The target was the Spx/MgsR family RNA polymerase-binding regulatory protein from Tissierellia bacterium.

Target sequence: MTRLFCIDRCTTCQAAKKDLKERGVAYDSIDLKTDPPTKEELTRWIKQHPRGIAAFFNTSGILYRELDMKTKRKELSEEELVELLSSEGMLVKRPILEYQGEVIVGYKKEMYEDFFDAK

Starting minibinder sequence: MSAAEEALREAAKREAAREFVRAARERLRRLRREGVRIDEDEFEEFLDDQFDIAYFKYRRMVRRLGLPPDYDKMIRYLGRAMERILERVRRR

All structures and binding outcomes described here were computed, and none was tested by experiment.

## Step 1: D49E

With D49E in the binder's second helix, the complex was predicted to form about as readily as before. The substitution lengthened the side chain and kept its charge. Neither version could be placed reliably on the target, and the starting sequence remained the working design.

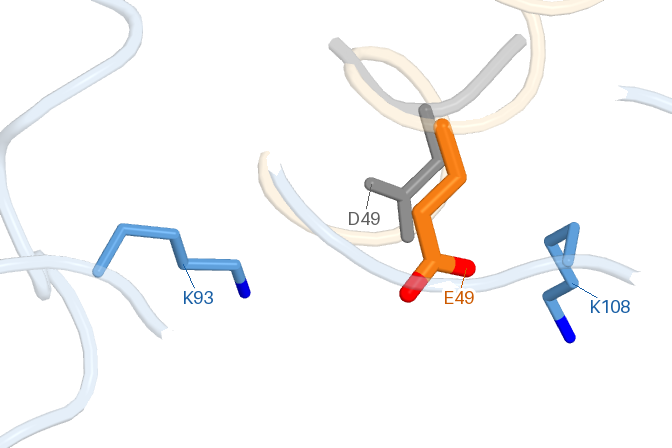
Close-up of D49E with target K93 and K108, showing the old side chain in gray, the new one in orange and target residues in blue. Each close-up shows one of several predicted models, with close polar atoms joined by dashes; some don't hold up in repeat predictions, and the text doesn't count them.

## Step 2: R59F

When R59F was made, predicted binding went down. An aromatic ring replaced a flexible positive side chain in helix 2, but with no dependable model of either complex, the loss could not be traced to a contact.

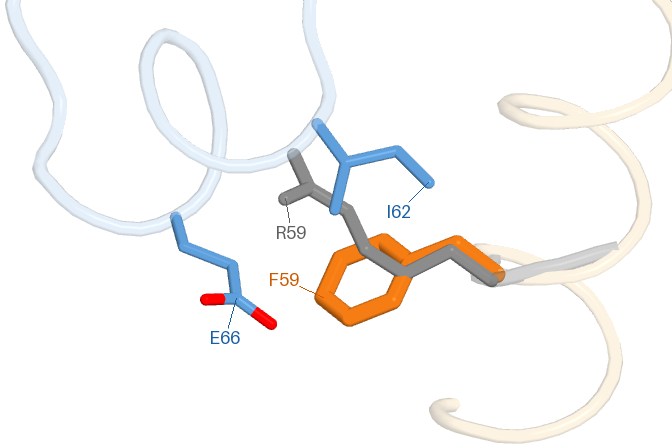
R59F with target I62 and E66, the old binder superimposed on the new pose.

## Step 3: D52N and R63E

The D52N and R63E variant's engagement with the target likely faded. The pair removed one negative charge from helix 2 and reversed a positive one. The binder's placement stayed uncertain, and the two effects could not be separated.

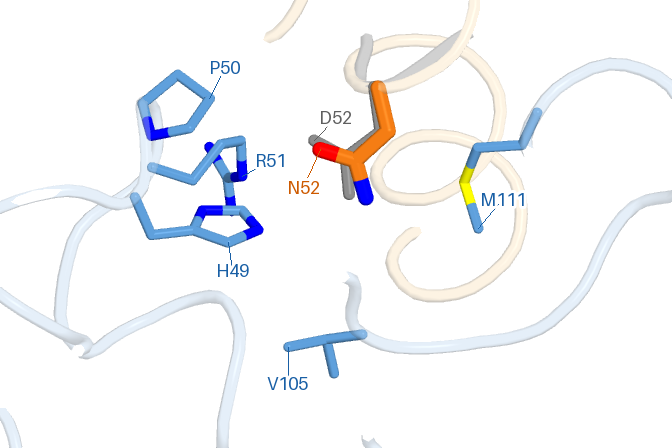
D52N with target H49, P50, R51, V105 and M111.

## Step 4: Y55I

Adding Y55I was predicted to make binding weaker. Isoleucine lacks tyrosine's flat ring and, being β-branched, is somewhat constrained in a helix. Either difference might have mattered, but no reliable contacts were available to judge by.

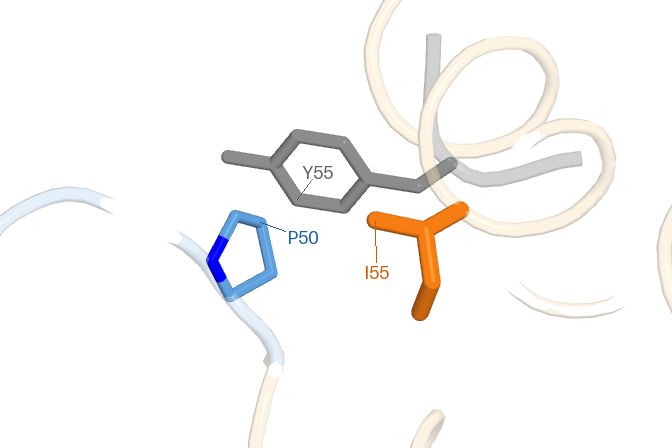
Y55I with target P50.

## Step 5: I53L and R60Y

Predicted binding with I53L and R60Y roughly held. One substitution reshaped an aliphatic side chain, and the other traded a charge for a ring. The binder still had no well-defined position on the target, and neither was kept.

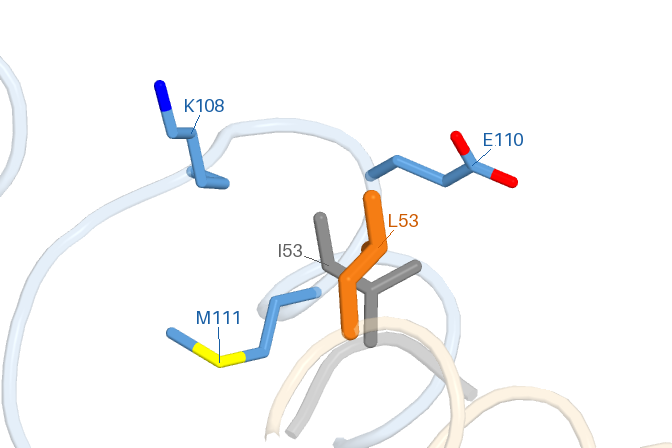
I53L with target K108, E110 and M111.

## Step 6: E44Y, E45Q and F56I

Together, E44Y, E45Q and F56I were expected to weaken binding. Helix 2 lost two acids and the ring at position 56, but the models were again too uncertain to implicate any one change.

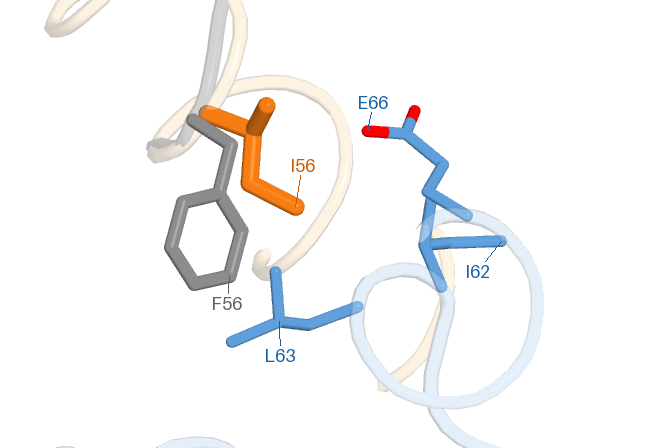
F56I with target I62, L63 and E66, the old binder superimposed on the new pose.

## Step 7: R64N

Once the binder carried R64N, the complex was predicted to form more readily, and this variant became the working design. It was the first to adopt a credible pose, with helix 2 against the target. N64 itself made no persistent contact, so the gain was not explained by a new bond. Removing a long, positive side chain may have let the rest of the helix settle.

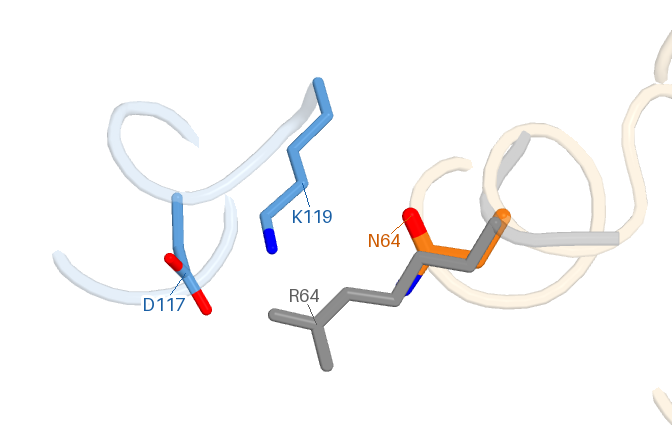
R64N with target D117 and K119.

## Step 8: E42G and E45Q

When E42G and E45Q were made, predicted binding fell sharply. The binder's E45 had formed a hydrogen bond to target S60 and a salt bridge with target K93, whereas E42 had only grazed target R65. Afterwards the pose was no longer reliable. Glutamine cannot form that salt bridge and glycine tends to loosen helices, so either could have contributed.

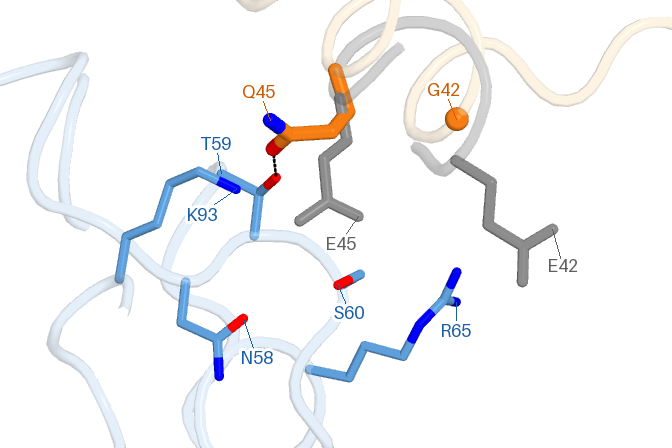
E45Q and E42G with target N58, T59, S60, R65 and K93.

## Step 9: I53F

The I53F variant's engagement with the target likely faded a great deal. The binder's I53 had rested against target K108, E110 and M111, and with phenylalanine the binder could no longer be placed with confidence. Since both residues are hydrophobic, shape was the probable cause, with the larger, rigid ring fitting poorly among these side chains.

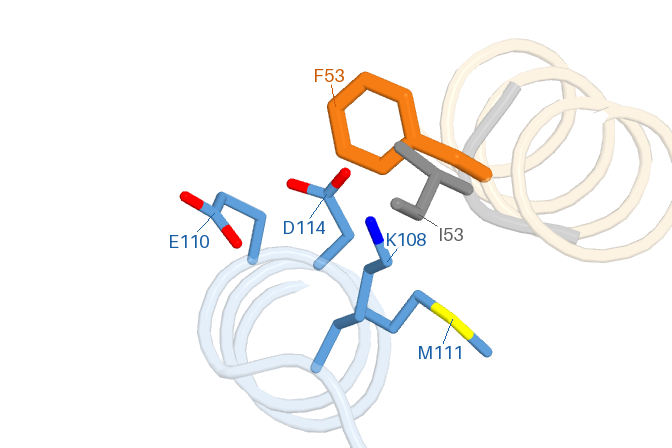
I53F with target K108, E110, M111 and D114.

## Step 10: R33G and F56Y

Adding R33G and F56Y was predicted to make binding tighter, and both entered the working design. The binder's F56 had lain against target M111 and F115. Y56 kept these contacts, reached target I104 and formed a hydrogen bond to the backbone of target V103. Position 33, in helix 1, made no lasting contact before or after. Tyrosine was therefore the more plausible source of the gain, although it was not tested alone.

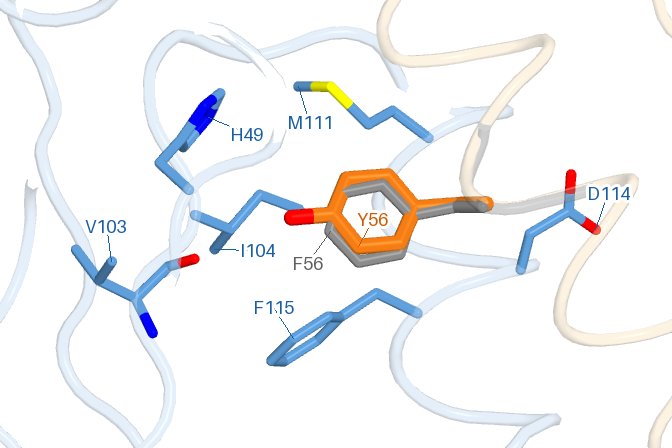
F56Y with target H49, V103, I104, M111, D114 and F115.

## Step 11: E45W, F51V and D52G

Predicted binding with E45W, F51V and D52G worsened greatly. The binder's E45 had engaged target S60 and K93, while F51 had leaned on target R51 and D52 had formed a salt bridge with it. The variant had no trustworthy pose. Losing two ion pairs and an aromatic contact, while placing glycine within the helix, offered several possible causes.

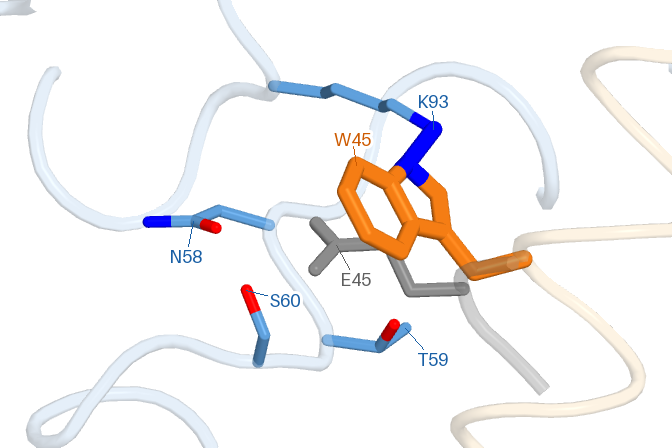
E45W with target N58, T59, S60 and K93.

## Step 12: R59A

R59A was expected to weaken binding severely. The binder's R59 had formed a salt bridge with E102, on a target strand, whereas alanine kept no stable contact. This suggested that the position needed arginine's reach and positive charge, consistent with the earlier loss on introducing phenylalanine.

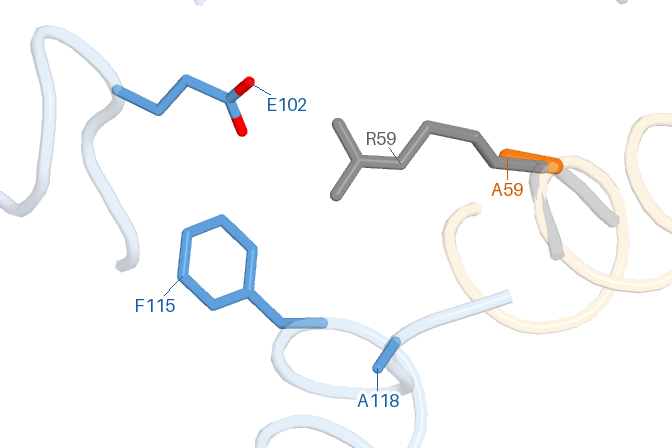
R59A with target E102, F115 and A118.

## Step 13: R60Q

With R60Q in the binder, the complex was predicted to form far less readily. R60 had lain against D114 and D117 of the target's last helix, forming a salt bridge with D114. Glutamine retained much of the length without the charge, and the pose became uncertain. This comparison alone could not distinguish the loss of arginine from a poor fit of glutamine.

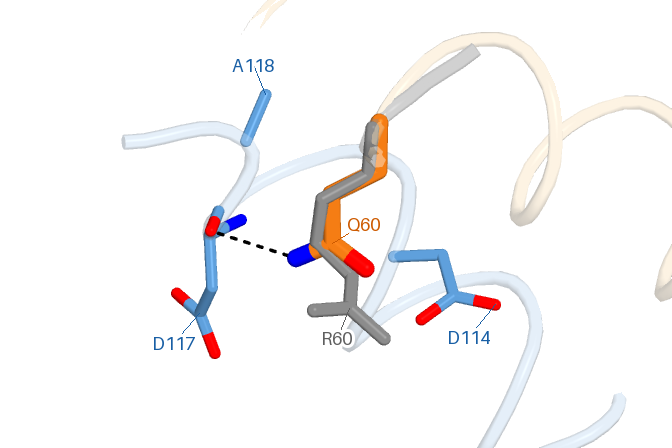
R60Q with target D114, D117 and A118.

## Step 14: D39E and E42K

When D39E and E42K were made, predicted binding stayed about level, and neither was retained. The binder's loop residue D39 had formed a salt bridge with target R65, and E42 had brushed target S60 and R65. Neither replacement stayed in contact, and binder D49 also lost its salt bridge with target K93. These interactions thus appeared to contribute little.

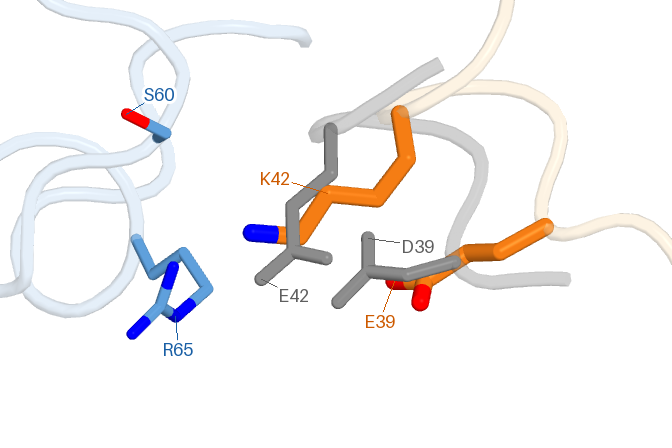
E42K and D39E with target S60 and R65.

## Step 15: R60A

The R60A variant's engagement with the target likely intensified, and it became the working design. Alanine gave up the salt bridge with target D114 and sat against target D114 and A118. Elsewhere in the binder, R59 gained contact with target F115, R63 formed a salt bridge with target E102, and D49 switched partners from target K93 to K108.

The bridge to D114 was evidently dispensable, so its loss could not by itself explain the glutamine result. A small, helix-favoring residue may have allowed closer seating, whereas glutamine kept bulk without a compensating charge.

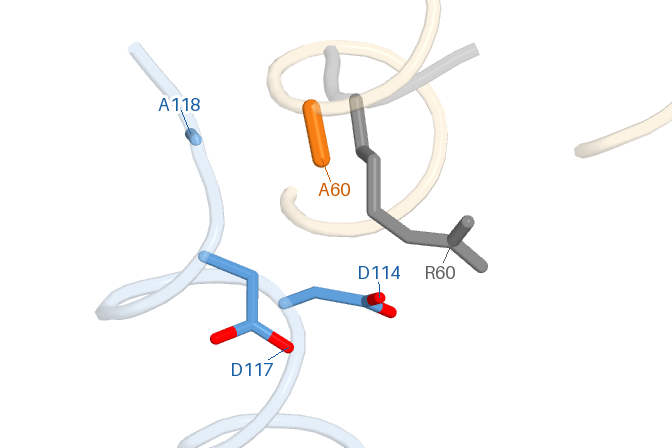
R60A with target D114, D117 and A118.

## Step 16: D48N, Y55F and Y56L

Adding D48N, Y55F and Y56L was predicted to make binding tighter, and all three were carried forward. N48 stayed against target R51 without the former salt bridge, and F55 preserved the contact with target P50. L56 kept target I104 and M111 but lost F115 and the hydrogen bond to V103. Meanwhile, binder I53 gained contact with target M111, and R59 formed a hydrogen bond to the backbone of target F115. A smaller residue at 56 may have let its neighbors fit better, but no substitution could be credited individually.

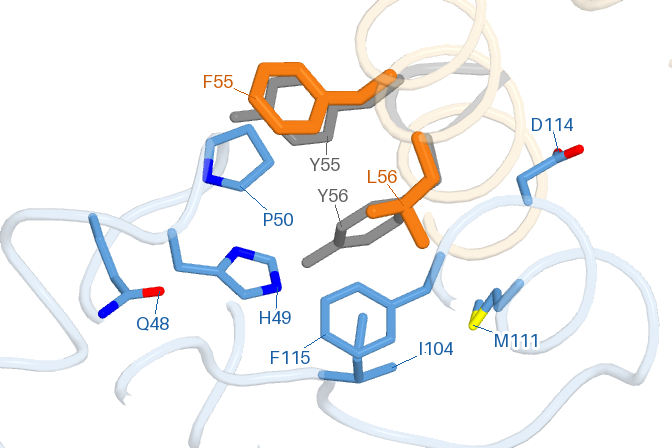
Y56L and Y55F with target Q48, H49, P50, I104, M111, D114 and F115.

## Step 17: F55L

Predicted binding with F55L worsened markedly, and the substitution was discarded. Leucine still touched target P50 and also reached R51, while binder D39 and D41 gained salt bridges with target R65. However, binder D49 lost its bridge to target K108, F51 lost contact with P50, and R59 lost its hydrogen bond to the F115 backbone. Aromatic rings stack well on proline, and a ring here may have held the helix in place, which would also fit the Y55I result.

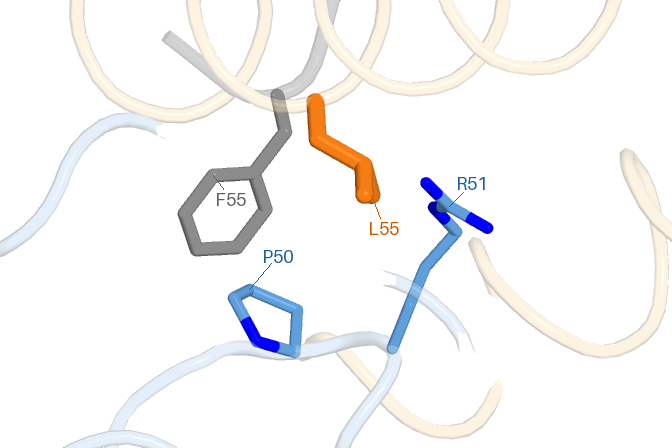
F55L with target P50 and R51.

## The resulting design

The best design was that of step 16, which differed from the start by R33G, D48N, Y55F, F56L, R60A and R64N. It had a confidently modelled interface and was predicted to bind far better than the starting sequence.

Final sequence: MSAAEEALREAAKREAAREFVRAARERLRRLRGEGVRIDEDEFEEFLNDQFDIAFLKYRAMVRNLGLPPDYDKMIRYLGRAMERILERVRRR

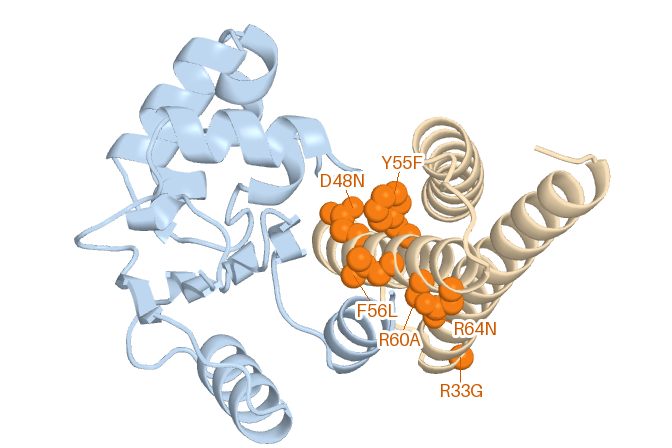
The whole final complex, with the target in pale blue, the binder in pale orange and side chains that differ from the start as orange spheres.

## What the target wanted from a binder

The predictions favored an interface carried by helix 2, with two hydrophobic groups. In the first, binder F51 and F55, joined by I75 of helix 3, covered target P50, and position 55 preferred an aromatic ring to leucine or isoleucine. In the second, binder I53 and L56 met target M111, with L56 also touching I104. Position 53 suited a compact aliphatic side chain, while 56 accommodated phenylalanine, tyrosine or leucine.

Polar contacts flanked these groups. The binder's acidic D49 and D52 paired with target K108 and R51, N48 rested on R51, and E45 formed a hydrogen bond to target T59. Farther along, binder R59 and R63 both paired with target E102 and bonded to the backbones of F115 and K119, respectively. Of these residues, R59 had the clearest support from single substitutions. Near the target's C-terminus, smaller side chains were favored over arginine: A60 sat against target A118, and N64 ultimately formed hydrogen bonds to the backbones of target D117 and K119.

The predictions argued against phenylalanine at 53, losing the ring at 55, replacing R59 and placing glutamine at 60. Changes to E45, F51, D52 or R63 also warranted caution, although these were tried only in combinations. Salt bridges to target R65 or D114 appeared to offer little, and the models favored a well-seated helix over additional ion pairs at its margins.